# Side-chain replacements in a nanobody modelled against the toxin RelE

The starting design was a 122-residue nanobody that sat across helices and a strand of its target, the addiction module toxin RelE from the Terrabacteria group. All structures and effects on binding were computed, not measured.

Target sequence: MPEFQLVPSKRFEDDFRELPKKIQSQVLKALDRIKTDPYHGQKLRGVKIGQYRYRVGDYRIRYDIERLAIYLHVVRHRSEVYRK

Starting nanobody, numbered sequentially rather than by an antibody scheme: QLQLVESGGGLVQPGGSLRLSCAASGFVLVLYPMAWVRQPHGKGLEYIATIETNDSSKWYSDSVKGRFTISRDNAKNTLYLQMNSLKPEDTAMYYCAKTYNSPRGGGNIDYKGQGTQVTVSS

Backbone model:
């Protein structure tokens, strides 16, 4: 089986640091699931960066898949996730 | 600026225990695969324990399996190595490492600390 590698951005780390501890725990569990099957996330249309979205309660993880790398871009509240 | 600072090494008798710490700054430790590697004097680096992102899995070399435990404290951004039943052959410089590309018994070291010496001697 291919083994995917999570690659967090600096912005993702900053977002993660600011999350409530309970949400951090939930995000970490979601990262396990993303690493196991990154294509289970919702693929978004019309975006250049963060084409995949994974729901964690009221928060969303945005990422891209390139070969065996999963680039984690942001984790933001659902009302704050805007990408250009 | 990434920093990994190992501590907790020292001189210990055979059969003794030590707990190594690795304080990380400049990145969020739990988000990355991490490893403990060691280098006996005059020899190459040996991977001895690895931990995947979010503690999803751990690996130990046969030389330390059952005696050493890798763990981390996300709140303190610190990696640990609990070393029990120490033997003279465990004498080495111990480094914590931020790794890339499948650290289970291997992988590339992205960044390594300056190390802490462990000496097991009667």
């Amino acid at each position: 089986m291919p083994e995917f590698q999570l690659v967090p951005s600096k912005r993702f780390e900053d977002d993660f640091r600011e999350l409530p501890k309970k949400i951090q725990s939930q995000v970490l569990k979601a990262l396990d699931r993303i690493k196991t099957d990154p294509y289970h996330g919702q693929k978004l249309r019309g975006v250049k960066i963060g084409q995949y979205r994974y729901r964690v309660g009221d928060y969303r993880i945005r990422y891209d898949i390139e070969r065996l790398a999963i680039y984690l871009h942001v984790v933001r509240h659902r009302s704050e996730v805007y990408r250009k | 600026q990434l920093q990994l600072v190992e501590s907790g090494g020292g001189l210990v008798q055979p059969g003794g225990s030590l707990r190594l710490s690795c304080a990380a700054s400049g990145f969020v430790l739990v988000l990355y695969p991490m490893a403990w590697v060691r280098q006996p004097h005059g020899k190459g680096l040996e991977y001895i324990a690895t931990i995947e992102t979010n503690d999803s899995s751990k690996w130990y070399s046969d030389s330390v399996k059952g005696r050493f435990t890798i763990s981390r404290d996300n709140a303190k951004n610190t990696l640990y190595l609990q070393m029990n039943s120490l033997k003279p052959e465990d004498t080495a410089m111990y480094y914590c490492a931020k790794t890339y590309n499948s650290p289970r018994g291997g992988g590339n070291i992205d960044y390594k600390g300056q190390g802490t010496q462990v000496t097991v001697s009667s």

In the binder's CDR1 loop, Val28, Val30, Leu31 and Tyr32 covered target Pro8, Phe12, Glu13, Phe16, Arg17 and Leu28. CDR2 reached target Leu6, Leu28, Asp32 and Lys35, while CDR3 met target Gln5. Each candidate was made from, and compared with, the best design so far, called the template.

## 1. Candidate p.Phe27Lys, p.Val30Phe, p.Tyr32Met

These CDR1 replacements were predicted to be very harmful. Binder Val30 had rested against target Phe16 and Leu28, and binder Tyr32 had hydrogen-bonded to target Glu13. No reliable pose emerged, so crowding by phenylalanine and loss of the tyrosine hydroxyl remained only possible causes.

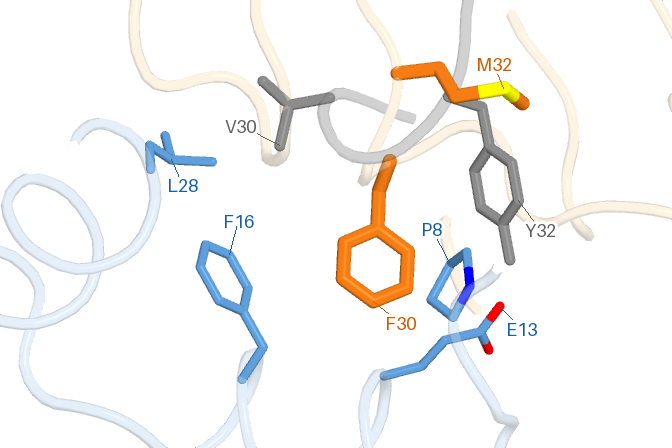
Replacements p.Val30Phe and p.Tyr32Met (old side chains gray, new orange), with target Pro8, Glu13, Phe16 and Leu28 in blue. In every panel, a dashed line is a polar contact in that particular model; the discussion ignores those that don't recur across predictions.

## 2. Candidate p.Thr53Pro, p.Ser56Asn

The pair was predicted to be harmless but offered no gain, so the template stayed. Binder position 53 exchanged packing against target Leu6 for a glancing contact with Leu28. Binder Asn54 lost its hydrogen bond to that leucine's backbone, apparently at little cost.

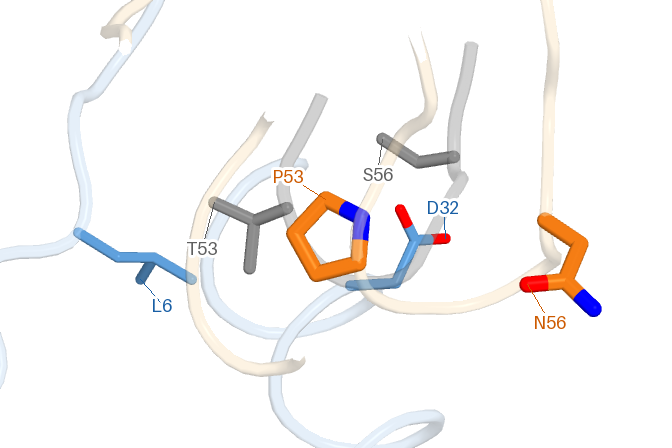
Replacements p.Thr53Pro and p.Ser56Asn, with target Leu6 and Asp32.

## 3. Candidate p.Phe27Trp, p.Val28Asp, p.Thr53Trp

A severely harmful effect was predicted, and the binder could not be placed with confidence. Its Val28 had lain against target Glu13, Phe16 and Arg17, where aspartate might repel the glutamate. Either bulky tryptophan could also have interfered.

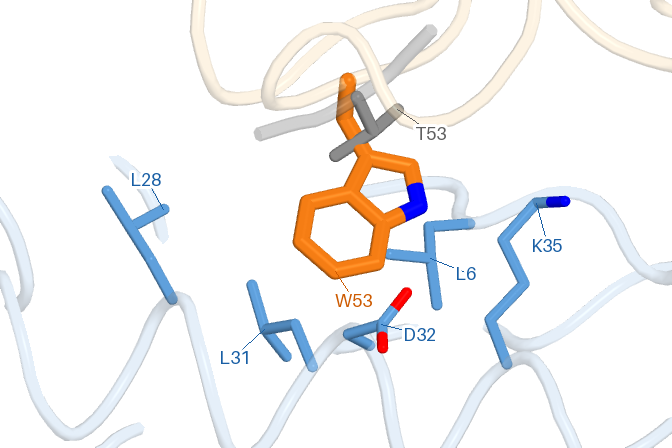
Replacement p.Thr53Trp, with target Leu6, Leu31 and Asp32.

## 4. Candidate p.Val28His, p.Leu31Ile, p.Tyr100Ser

This set was predicted to be very harmful and yielded no dependable pose. Binder Leu31 had fitted against target Pro8, Phe12 and Glu13, and binder Tyr100 against target Gln5. Reshaping CDR1 while shortening a CDR3 side chain may have disturbed both patches.

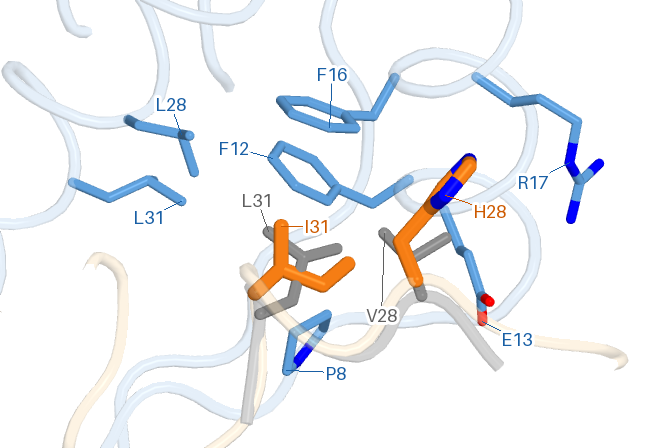
Replacements p.Leu31Ile and p.Val28His, with target Phe12, Glu13 and Phe16.

## 5. Candidate p.Phe27Asn, p.Asn101Asp

Together these were predicted to be strongly harmful, leaving the pose uncertain. Binder Phe27 had only grazed target Glu13 and Arg17, and binder Asn101 had used its backbone to bond to target Gln5. Those contacts did not explain so large a loss.

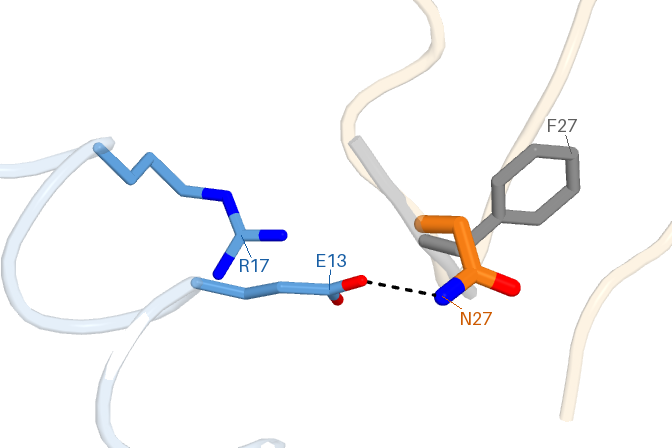
Replacement p.Phe27Asn, with target Glu13 and Arg17.

## 6. Candidate p.Gly26Tyr, p.Val28Glu, p.Asn101Trp

The combination was predicted to be very harmful, with no trustworthy placement. Binder positions 26 and 28 had both bordered target Glu13, and position 101 had met target Gln5. Added bulk or negative charge may have been poorly accommodated.

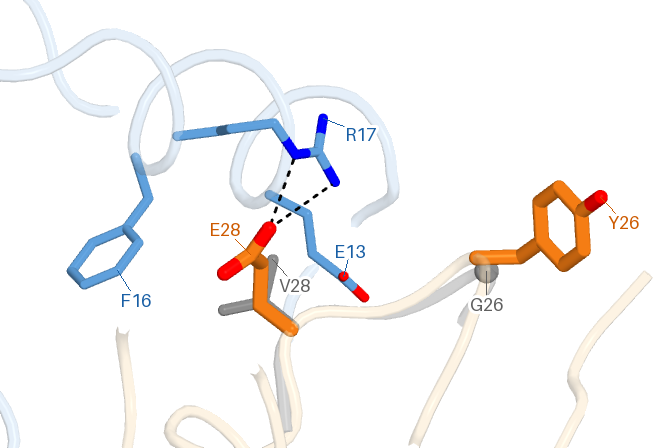
Replacements p.Val28Glu and p.Gly26Tyr, with target Glu13, Phe16 and Arg17.

## 7. Candidate p.Thr53Ile, p.Ser57Asn

Predicted to be helpful, this pair entered the template. Binder Ile53 kept the contact with target Leu6 and added target Leu31, plausibly because a fully nonpolar side chain suited the leucines. Binder Asn57 brushed target Asp32, and framework Asn74 gained a hydrogen bond to target Gln24, although bonds to target Leu28 and Gln5 disappeared. Neither replacement was tested alone.

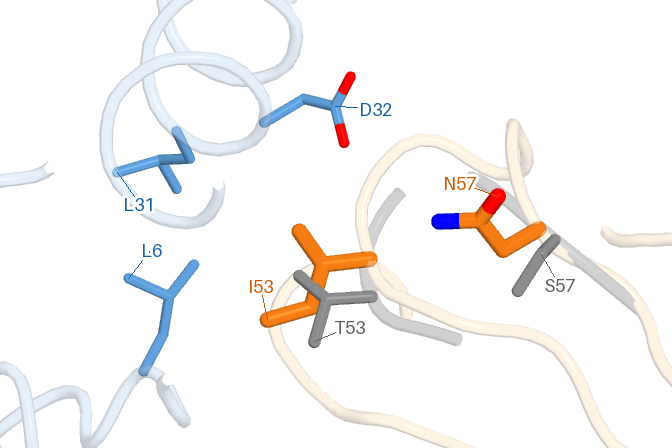
Replacements p.Thr53Ile and p.Ser57Asn, with target Leu6, Leu31 and Asp32.

## 8. Candidate p.Val28Glu, p.Asn54Asp, p.Ser102Tyr

These replacements were predicted to be highly harmful. Binder Glu28 formed a salt bridge with target Arg17 but lacked valine's contact with target Phe16. Binder Asp54 brought negative charge beside target Asp32, and the bond to target Gln24 vanished. Repulsion and lost packing probably outweighed the new bridge.

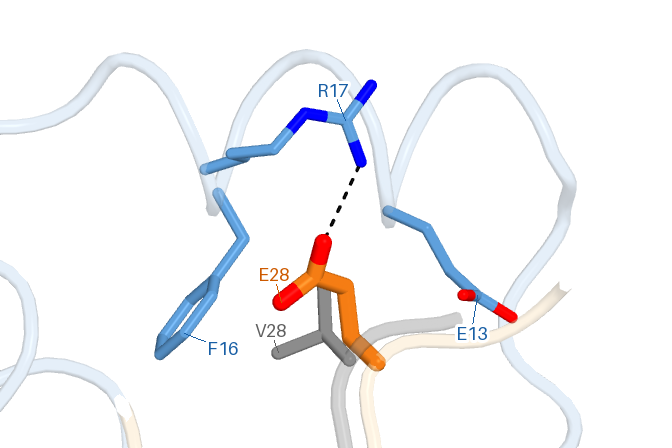
Replacement p.Val28Glu, with target Glu13, Phe16 and Arg17.

## 9. Candidate p.Val30Ile, p.Leu31Thr, p.Ser102Ala

The predicted effect was very harmful, and no convincing pose was found. Binder Leu31 had covered target Phe12, Glu13 and Phe16. Shorter, polar threonine might cover those rings poorly, though its effect was not isolated.

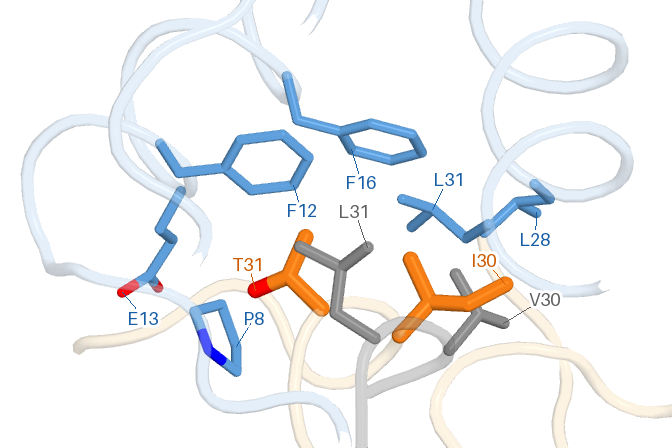
Replacements p.Leu31Thr and p.Val30Ile, with target Phe12, Phe16 and Leu28.

## 10. Candidate p.Val28Ile, p.Leu31Phe, p.Ser56Arg

This trio was predicted to be severely harmful. The binder adopted a different pose, with its Ile28 against target Phe16 and Leu28, its Phe31 reaching target Leu6 and Leu72, and its Arg56 against target Gln5. The larger CDR1 side chains perhaps did not fit the original arrangement.

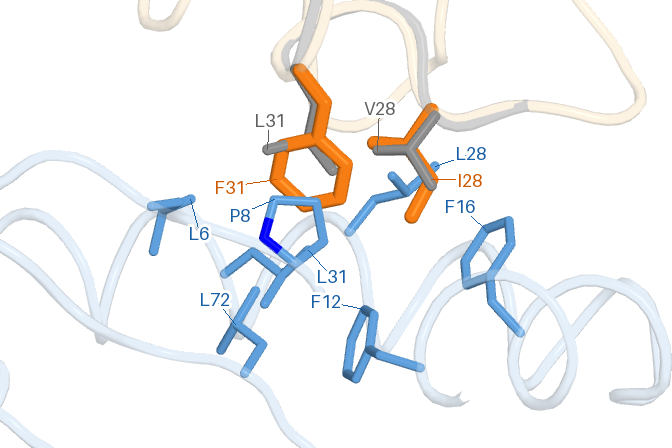
Replacements p.Leu31Phe and p.Val28Ile, with target Leu6, Phe16 and Leu72, and the old binder overlaid on the new pose.

## 11. Candidate p.Asn101Thr

This replacement was predicted to be harmless, without benefit, and was not retained. Both small polar side chains only skimmed target Gln5.

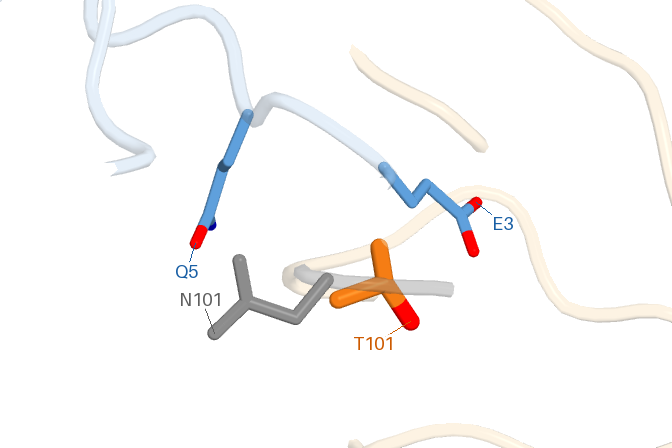
Replacement p.Asn101Thr, with target Glu3 and Gln5, and the old binder overlaid on the new pose.

## 12. Candidate p.Glu52Asp, p.Ser56Asp, p.Tyr100Lys

A helpful effect was predicted, and all three were carried forward. Binder Asp52 turned a marginal contact with target Lys35 into a salt bridge, despite lying near target Asp32. Binder Lys100 and Ile53 gained packing against target Gln5 and Asp32, respectively, while binder Asp56 made no lasting contact. The contributions could not be separated.

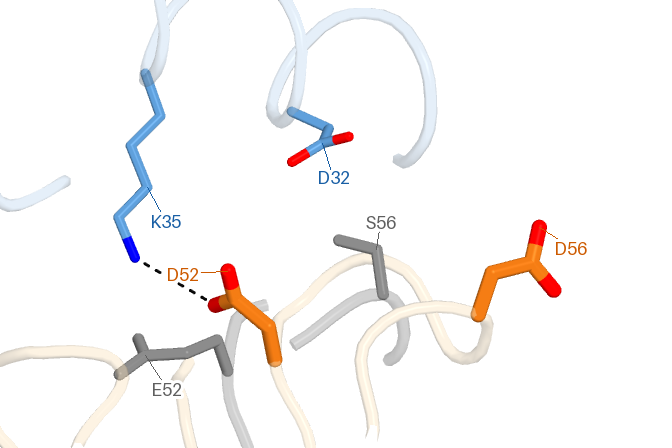
Replacements p.Glu52Asp and p.Ser56Asp, with target Asp32 and Lys35.

## 13. Candidate p.Ile53Phe, p.Asn57Val

The pair was predicted to be harmful. Binder Phe53 additionally reached target Lys35, but binder Asn54 lost its packing against target Asp32, and binder Asn74 its bond to target Gln24. The ring may have displaced its neighbours, although the valine could also have contributed.

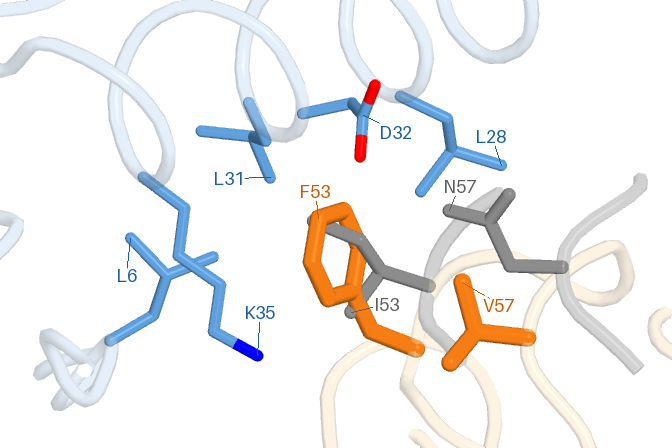
Replacements p.Ile53Phe and p.Asn57Val, with target Leu6, Leu31, Asp32 and Lys35.

## 14. Candidate p.Asn101Thr, p.Pro103Gly

These replacements were predicted to be helpful and joined the template. Binder Thr101 settled against target Glu3, to which binder Ser102 and Gly103 made backbone hydrogen bonds. Because threonine alone had changed little in an earlier template, removing the rigid proline may have let the loop approach.

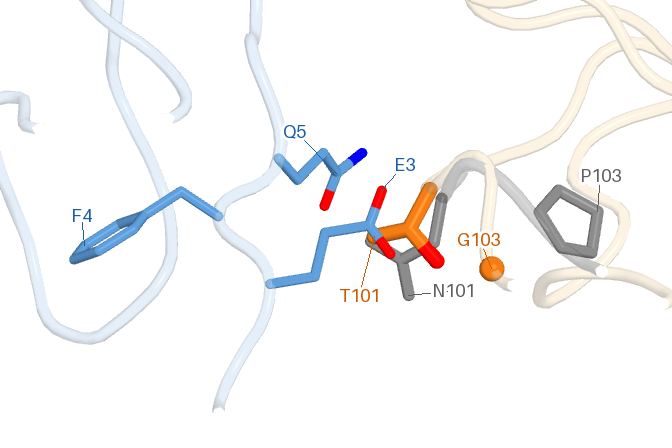
Replacements p.Asn101Thr and p.Pro103Gly, with target Glu3, Phe4 and Gln5.

## 15. Candidate p.Asp110Gln

Predicted to be harmless but no improvement, this framework replacement was set aside. The aspartate had made no stable target contact, and glutamine merely brushed target Gln5.

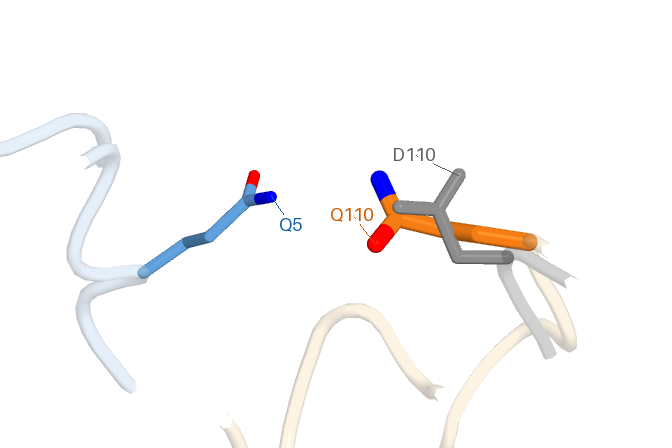
Replacement p.Asp110Gln, with target Gln5.

## 16. Candidate p.Leu31Trp, p.Ser102Arg

A very harmful effect was predicted. Binder Trp31 reached the target's Leu31, but binder Val28 lost its backbone bond to target Glu13 and its packing against Phe16 and Arg17, suggesting that tryptophan wedged the loop away. Binder Arg102 traded hydrogen bonds to target Glu3 for a salt bridge, while approaching the like-charged target Lys35.

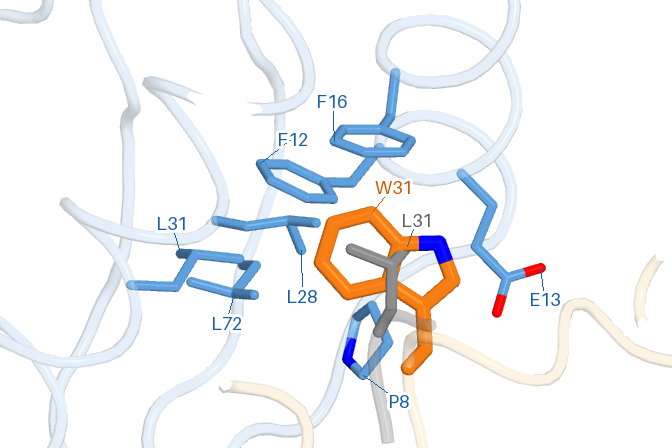
Replacement p.Leu31Trp, with target Phe12, Glu13, Phe16 and Leu31.

## 17. Candidate p.Gly107Ser

This framework replacement was predicted to be helpful and was kept. Neither residue contacted the target steadily, and binder Gly103 lost its bond to target Glu3, so the contacts left the gain unexplained.

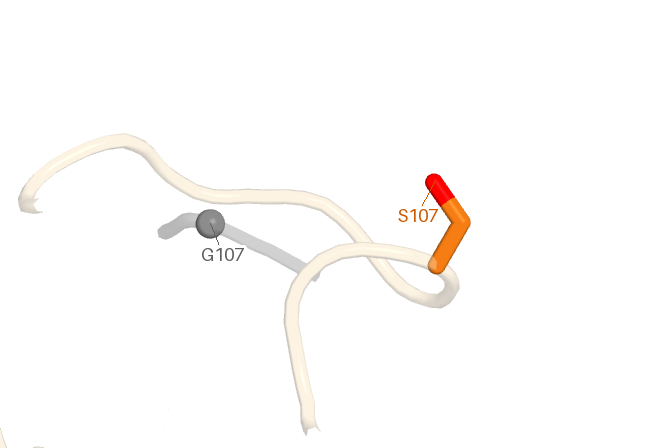
Replacement p.Gly107Ser, with the old binder overlaid on the new pose and no target residue near enough to draw.

## 18. Candidate p.Lys100Thr

Threonine here was predicted to be harmful. Binder Lys100 had lain against target Gln5, which threonine scarcely reached, suggesting that the lysine's long, flexible chain mattered.

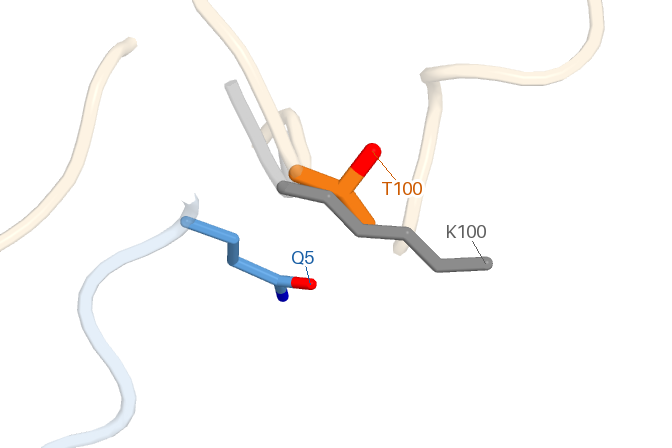
Replacement p.Lys100Thr, with target Gln5.

## 19. Candidate p.Phe27Ile, p.Tyr32Asn, p.Thr101Tyr

This set was predicted to be strongly harmful. Binder Asn32 lacked tyrosine's packing against target Pro8 and its hydrogen bond to target Glu13, while binder Tyr101 lost threonine's contacts with target Glu3 and Gln5. Weakening both loops at once probably accounted for the decline.

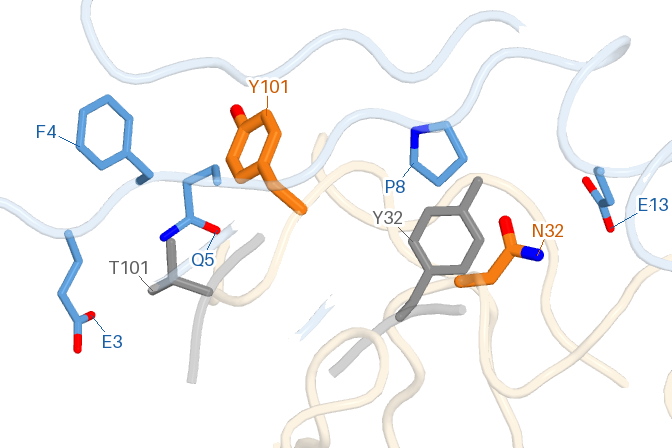
Replacements p.Tyr32Asn and p.Thr101Tyr, with target Glu3, Gln5, Pro8 and Glu13.

## The final design and the target's preferences

Candidate 17 was the best overall, with a confidently modelled interface and far better predicted binding than the start. It carried p.Glu52Asp, p.Thr53Ile, p.Ser56Asp, p.Ser57Asn, p.Tyr100Lys, p.Asn101Thr, p.Pro103Gly and p.Gly107Ser.

Final sequence: QLQLVESGGGLVQPGGSLRLSCAASGFVLVLYPMAWVRQPHGKGLEYIATIDINDDNKWYSDSVKGRFTISRDNAKNTLYLQMNSLKPEDTAMYYCAKTKTSGRGGSNIDYKGQGTQVTVSS

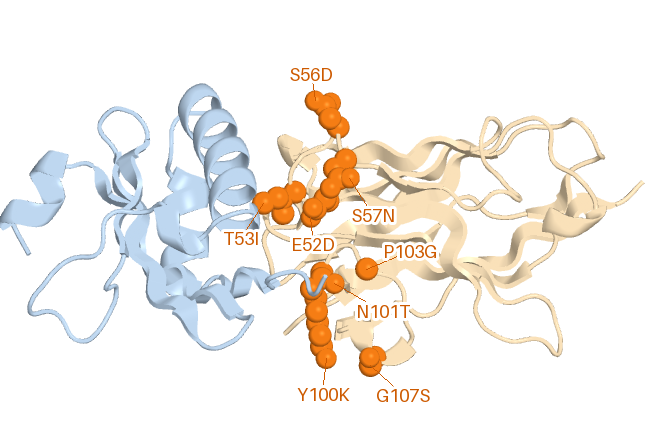
The final complex, with the target pale blue, the binder pale orange and side chains differing from the start as orange spheres.

The predictions favored the original CDR1: aliphatic Val28, Val30 and Leu31 over target Phe12, Phe16 and Leu28, with binder Tyr32 bonding to target Glu13. Every candidate that altered this loop fared far worse, although each carried several replacements.

In CDR2, they favored a short acid at 52 facing target Lys35, isoleucine at 53 against target Leu31, and neutral Asn54 beside target Asp32, supported by framework Asn74 bonding to target Gln24. In CDR3, they favored lysine at 100 against target Gln5, followed by small residues that let the loop hydrogen-bond to target Glu3.

The predictions argued against combinations placing aromatic rings at binder positions 30, 31, 53 or 101, or acids at 28 or 54. New contacts did not compensate when the close fit of CDR1 was lost.